# Fitting a helical minibinder to an Acidobacteriota regulator

The target was a putative transcription regulator from Acidobacteriota with a helix-turn-helix domain. Its binding site combined acidic stretches of helix, a loop bearing tyrosine and leucine, and a hydrophobic patch of alanine and phenylalanine.

Target sequence, possibly one domain of the full protein: MEKMAVKAINKAAYGRLLLRTLPCLIETEEENGRVVAFLEKLDTRGDLTAEEEKLAELLTLLVRQFEDTHYQLGEASPVEALRAFMEFRSLRQRDLIPVFGASSVVSDVLNGKRSISKTHARKLAEFFHASISHFI

Starting sequence of the 73-residue binder: MNEGMSEEELIEFAAEVIREISAEAGNLKELIRALRKELRKLRREGAHPAILRYIKTFIRPAEAEYERERRRR

Modelled complex:
Amino acid sequence: MEKMAVKAINKAAYGRLLLRTLPCLIETEEENGRVVAFLEKLDTRGDLTAEEEKLAELLTLLVRQFEDTHYQLGEASPVEALRAFMEFRSLRQRDLIPVFGASSVVSDVLNGKRSISKTHARKLAEFFHASISHFI
Amino acid sequence: MNEGMSEEELIEFAAEVIREISAEAGNLKELIRALRKELRKLRREGAHPAILRYIKTFIRPAEAEYERERRRR
């Protein structure tokens, strides 16, 4: 019996999903591709059952683990990282004045005229709730 | 291809990709999924590492925020 998207899960329905997907740590690109394809199909529907939502959360964690550990890329420069974090939060330069102290300092940093000090990098990490390594 | 582009031009290309996807996403979960899908596509197509790196760098704060939202519930 299929329920609406409610908080409780049906064990039999969840068990059938597990049998179809056989969730395990992802070890290969082919395996990751199959899990991603399954997640994309669920997303396209947009009307997931509670069981599908729970499974999708698990599979998403496994995919992220694989991709973060198997597709290591070089690090963005501190300024590139700052611009990306600002874009994510839709911040303007004025919003960083509390971090840098003055609008001219913010502007100089973003335009590459001034490097990010270790003190400012710590403040940015706190402000964005992110690793200081992005900013040094 | 991205051959011959300066690093600044590559970052602007990546930023435009992010903006296009962000305009279509309805929520944070959908945004993260769409960006990771695009990152996978661009990697398969041989996109310049600077493009891939910038998109991944944008995904990090989005994922951190999504995890914070989930824990507050």

All structures and outcomes here were computed rather than measured, with each substitution's effect inferred from a predicted interface. At each step, a script edited the best design so far, called the baseline, and only improvements were carried forward. Substitutions always refer to the binder.

## Helix 1 and the hydrophobic patch

Step 1 introduced E7K/S22R, and the predicted effect on binding was favorable. In helix 1, binder E7 had sat near the like-charged target E80, whereas lysine formed a salt bridge with it. Binder S22 had lacked a stable partner, but arginine hydrogen-bonded to the backbone of target E87 and F88 and rested against the latter. Either change could explain the gain, and both entered the baseline.

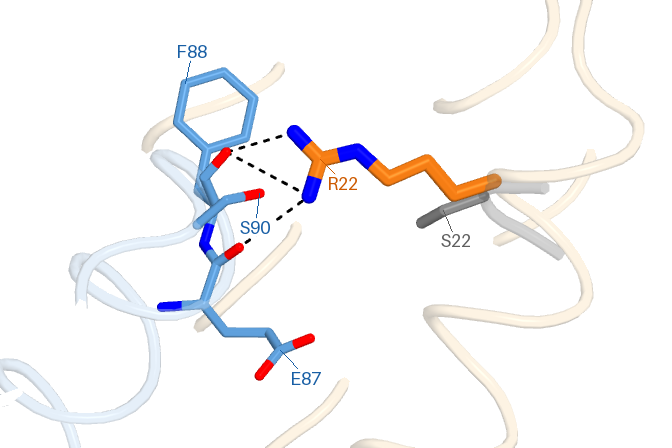
S22R beside target E87, F88 and S90, with the old side chain gray, the new one orange and target residues blue. The close-ups each come from a single predicted structure, whose polar contacts are dashed; the text follows the consensus of the predictions, so the two can differ.

Step 2, P61A/A62M, seemed to hurt predicted binding. Both helix 3 positions kept their partners, target F85 and F88 for position 61 and target F88 for position 62. In helix 2, however, binder R33 stopped packing against target D43, and binder R36 lost its salt bridge to target E67. Neither substitution could be blamed individually.

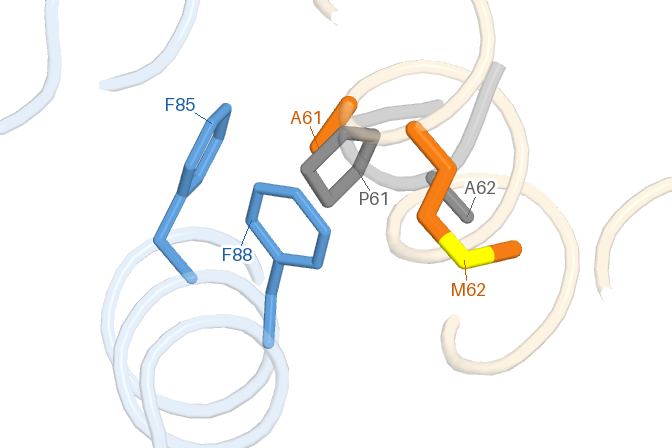
P61A/A62M with target F85 and F88.

## Along helix 3, between the loop and the patch

Built into the baseline in step 3, L52D preserved predicted binding. Aspartate lay against target L73 as leucine had, despite its charge. Contacts shifted elsewhere: binder R43 gained a hydrogen bond to the backbone of target E67, while binder K7 and R19 lost their salt bridges. The baseline kept leucine.

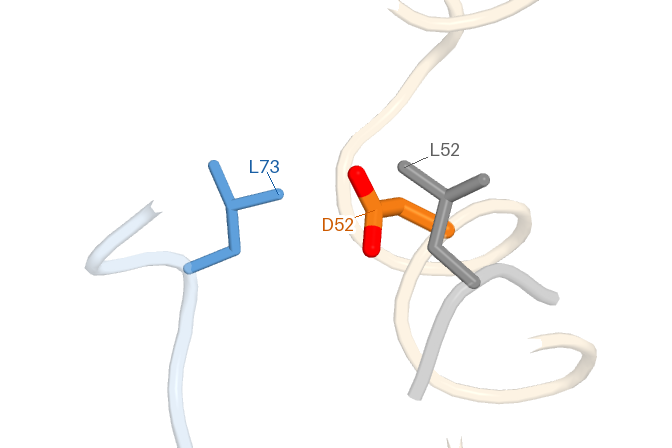
L52D next to target L73.

With F58I/R73H in step 4, modelled binding weakened. Binder F58 had pressed against target E87 and F88, while isoleucine met target A84 and F88. Position 73, at the binder's tail, only grazed the target before and after. That made the lost aromatic ring the likelier cause, though the pair did not isolate it.

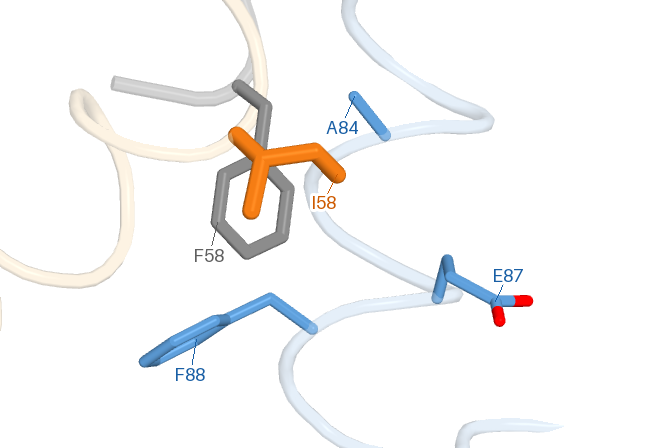
F58I among target A84, E87 and F88.

Step 5 was K56R: predicted binding held steady against the baseline. Arginine kept lysine's contact with target L73 but exchanged a salt bridge to target D68 for a hydrogen bond to the backbone of target G74. The trade may have been roughly even, and it was not adopted.

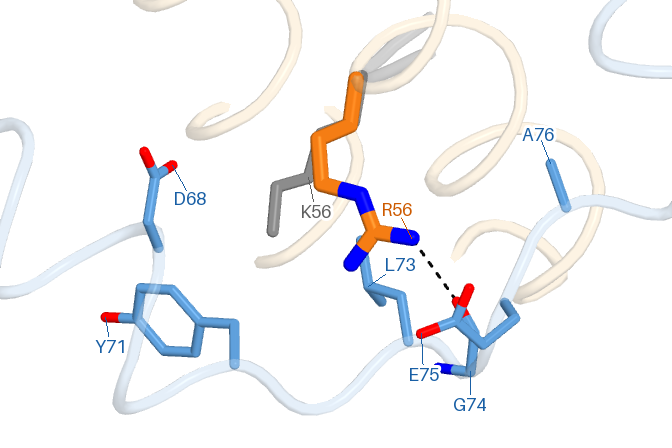
K56R with target D68, Y71 and L73 through A76.

The prediction for L52F, in step 6, placed it level with the baseline. The larger ring reached target Y71 as well as L73, but binder K7 and R19 again lost their salt bridges. Since aspartate and phenylalanine both matched leucine, position 52 appeared tolerant.

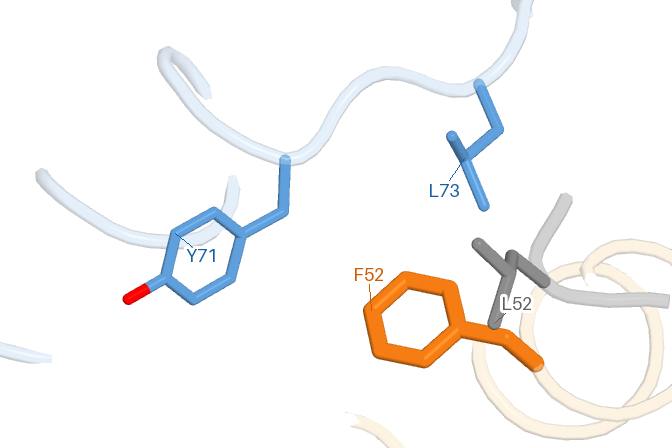
L52F beside target Y71 and L73.

In step 7, the computed effect of R33L/F58L on binding was strongly detrimental. Binder R33 had formed a salt bridge with target D43, which leucine cannot do, and binder F58 had covered target E87 and F88. The variant could not be placed reliably on the target, so there were no new contacts to interpret.

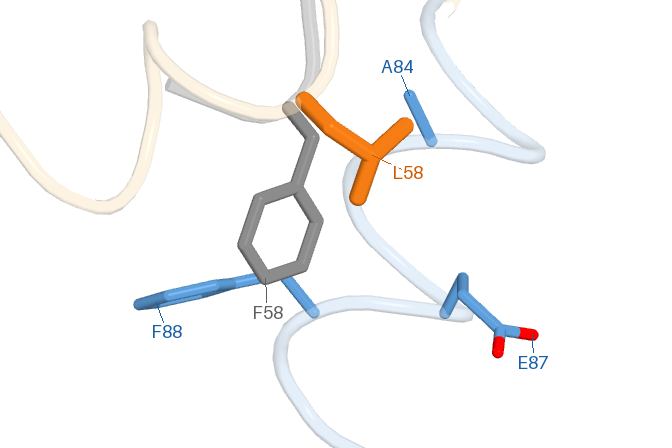
F58L, from R33L/F58L, with target A84, E87 and F88.

Step 8, E8D/A62G, looked neutral for predicted binding. Neither acid at binder position 8 held a lasting contact. Glycine only brushed target F88, where alanine had packed, and binder E65 also slipped off that ring. The methyl group at position 62 apparently mattered little, though the baseline retained it.

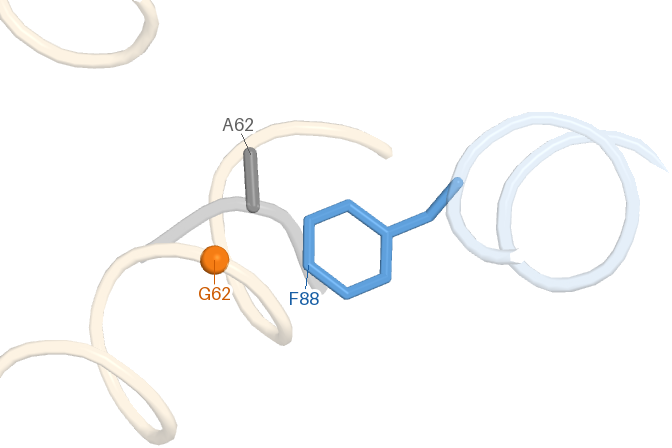
A62G near target F88.

## The charged rim of the site

Applied to the baseline in step 9, Y54F/E63D tightened predicted binding and was carried forward. In helix 3, phenylalanine stayed against target R83 and A84, giving up tyrosine's hydrogen bond to the backbone of target R83. The shorter acid at position 63 kept the salt bridge to target R64. These contacts did not explain the gain.

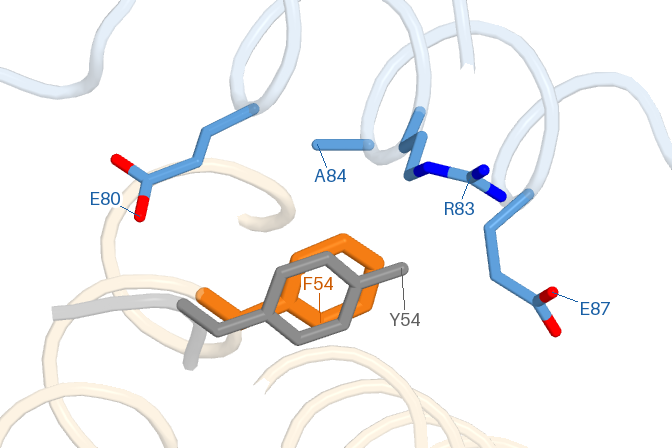
Y54F among target E80, R83, A84 and E87.

With R53M/R68K in step 10, predicted binding weakened. Binder R53 had hydrogen-bonded to the backbone of target L73 and paired with target E80. Methionine lay along the target loop from L73 to A76 but made neither polar link. Farther along helix 3, lysine at 68 escaped arginine's proximity to the like-charged target R89 and just skimmed target H129. The losses at position 53 seemed the more plausible cause.

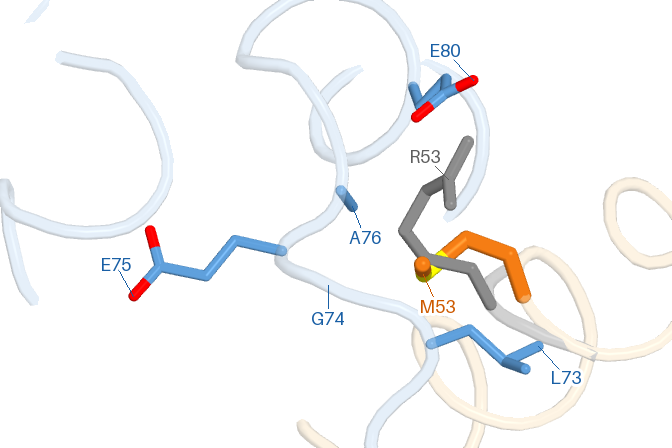
R53M with target L73, G74, E75, A76 and E80.

Step 11 tried E8D alone: computed binding stayed about the same. Aspartate formed a salt bridge to target R83, where glutamate had had no steady partner. Meanwhile, binder R33 lost its packing with target D43 and binder R36 its bridge to target E67, possibly offsetting the gain.

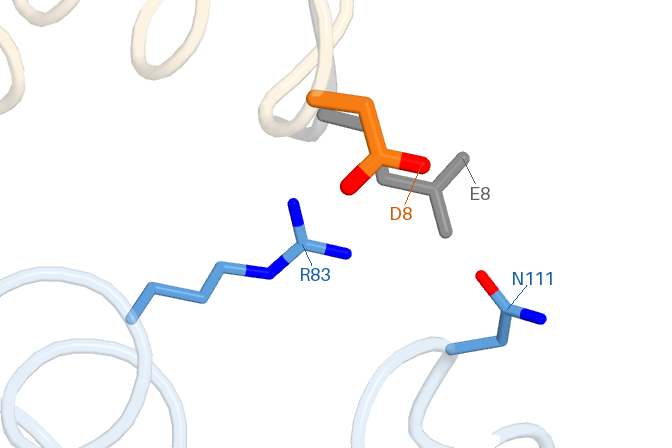
E8D with target R83 and N111.

## Around target E87 and F88

In step 12, the prediction put F58L far below the baseline. Leucine still touched target E87 and F88, so the list of partners did not explain the drop. A broad, flat ring may have covered this surface better than a shorter, branched chain. The result also suggested that F58L could have accounted for much of the loss in step 7.

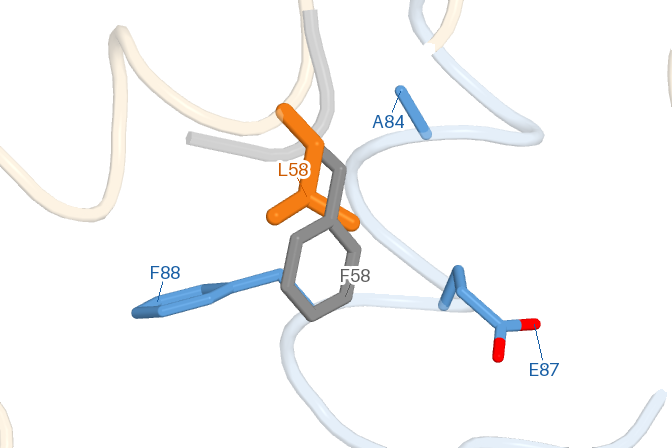
F58L beside target A84, E87 and F88.

The effect of R22Y on predicted binding, in step 13, was detrimental. Tyrosine lost arginine's hydrogen bonds to the backbone of target E87 and F88, making only glancing contact with the latter. Backbone carbonyls at the end of a helix are good partners for a positive hydrogen-bond donor, which probably explained the preference for arginine.

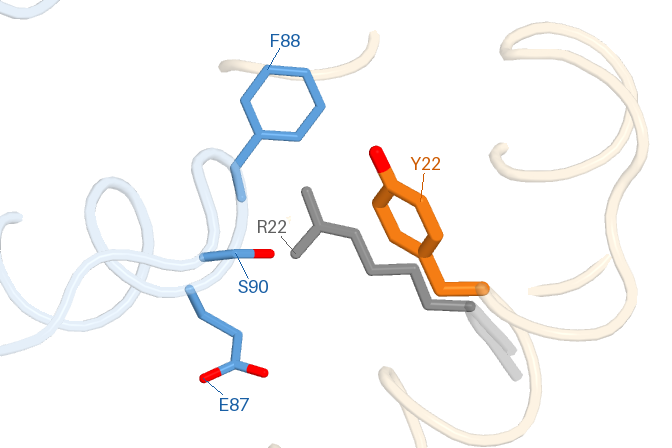
R22Y near target E87, F88 and S90.

Step 14, F58M/A62V, seemed neutral for modelled binding and was not kept. Methionine reached target A84, E87 and F88, while valine maintained alanine's contact with target F88. A flexible, unbranched chain may have replaced the ring better than leucine or isoleucine did, although valine could have compensated for a loss.

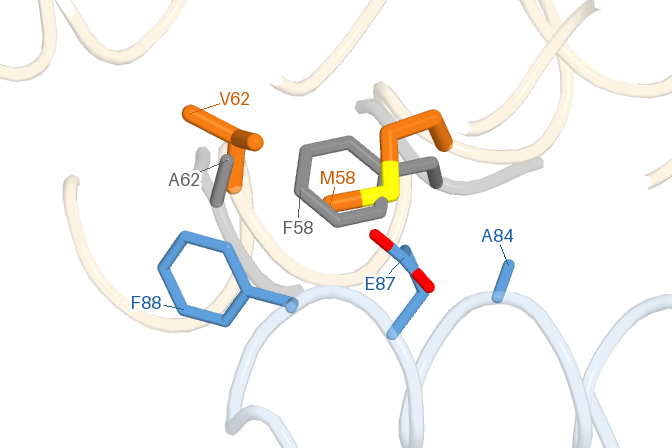
F58M/A62V with target A84, E87 and F88.

Introduced in step 15, F58Y/P61I strengthened predicted binding and joined the baseline. Tyrosine kept an aromatic ring against target E87 and F88. Isoleucine retained proline's contacts with target F85 and F88 and added target A84, though some binder arginine contacts fell away elsewhere. Better filling of the patch, or removal of a proline from helix 3, might have helped, but neither substitution was tested alone.

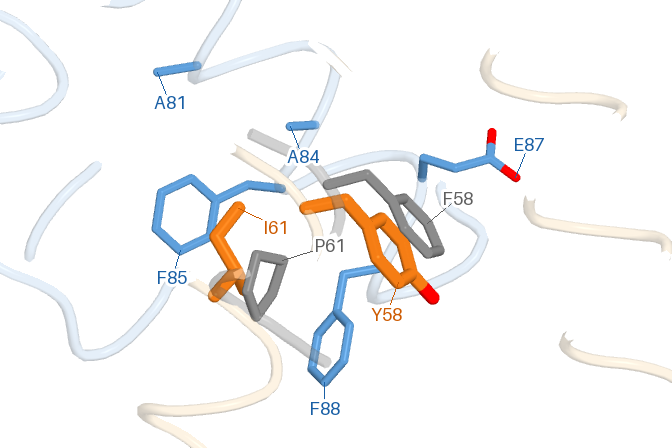
F58Y/P61I among target A81, A84, F85, E87 and F88.

## Binder acids facing target arginines

With E8D in step 16, predicted binding held steady. Glutamate had only grazed target N111, while aspartate paired with target R83, and binder K56 gained contact with target L73. Those additions brought no clear benefit, so glutamate stayed.

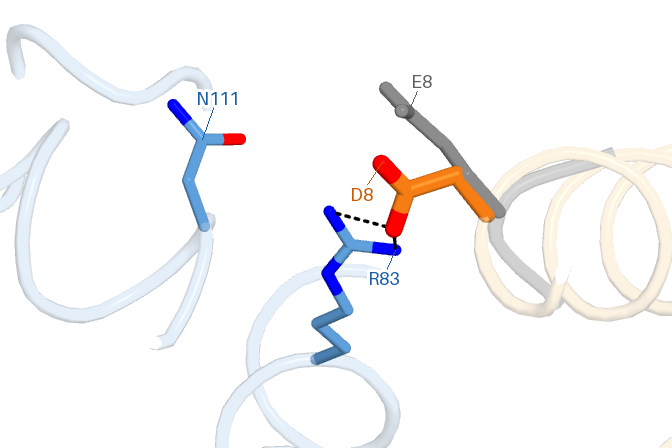
E8D near target R83 and N111.

Step 17 was D63E: predicted binding improved over the baseline, and the original glutamate was reinstated. Aspartate had by then scarcely reached target R64, whereas the longer chain packed against it, despite approaching the like-charged target D68. Binder R33 regained its packing with target D43, and binder R36 its bridge to target E67. Extra reach may have settled this side of the interface. It also hinted that Y54F had driven step 9, though the surrounding sequence had since changed.

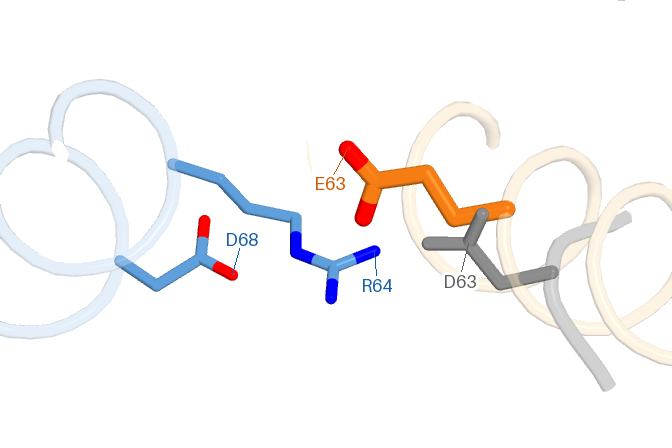
D63E with target R64 and D68.

In step 18, E8D came out level with the baseline in predicted binding. Glutamate already formed a salt bridge with target R83, and aspartate simply reproduced it, so the substitution was not adopted.

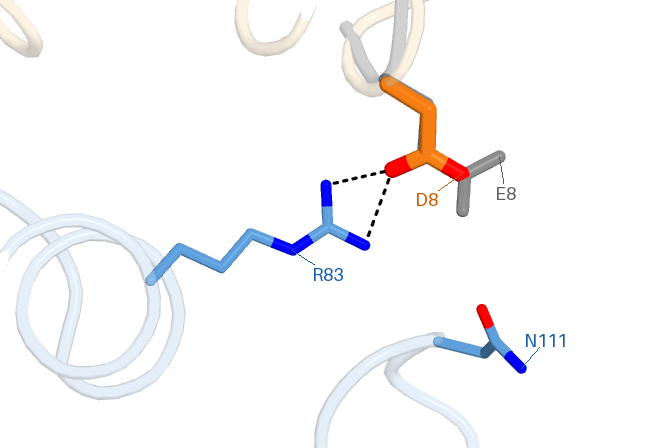
E8D beside target R83 and N111.

## The whole interface

The best design came from step 17 and carried E7K/S22R/Y54F/F58Y/P61I. It ranked far above the starting design, with a confidently predicted interface.

Final sequence: MNEGMSKEELIEFAAEVIREIRAEAGNLKELIRALRKELRKLRREGAHPAILRFIKTYIRIAEAEYERERRRR

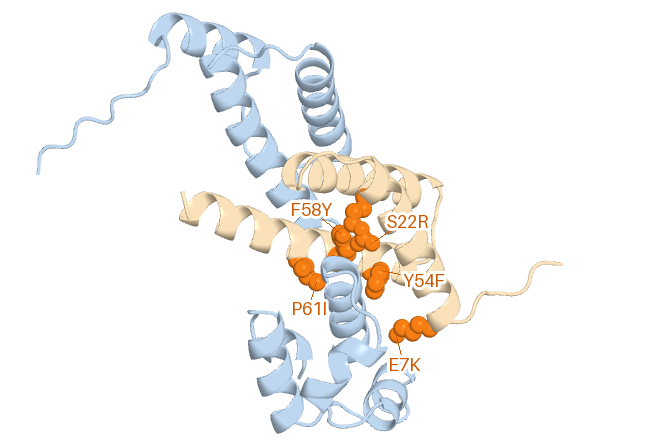
The final complex, with the target pale blue, the binder pale orange and side chains that differ from the start as orange spheres.

The predictions favored a binder that covered target A84, F85 and F88 with largely nonpolar side chains: phenylalanine at binder position 54, an aromatic ring at 58 and isoleucine at 61, although the gains there came from paired substitutions. Methionine at 58 was tolerated alongside valine at 62.

Around that core, they favored long, charged side chains. The clearest cases were arginine at binder position 22, for the backbone around target E87, and glutamate at 63, for target R64. With less certainty, they favored binder K7 and R53 near target E80. Binder R33, R36 and R40 paired with the target's acidic surface, but none was tested alone.

Binder positions 8, 52, 56 and 62 tolerated some change without benefit. The predictions argued most strongly against leucine at 58, and also against tyrosine at 22 and the pairs F58I/R73H, P61A/A62M and R53M/R68K.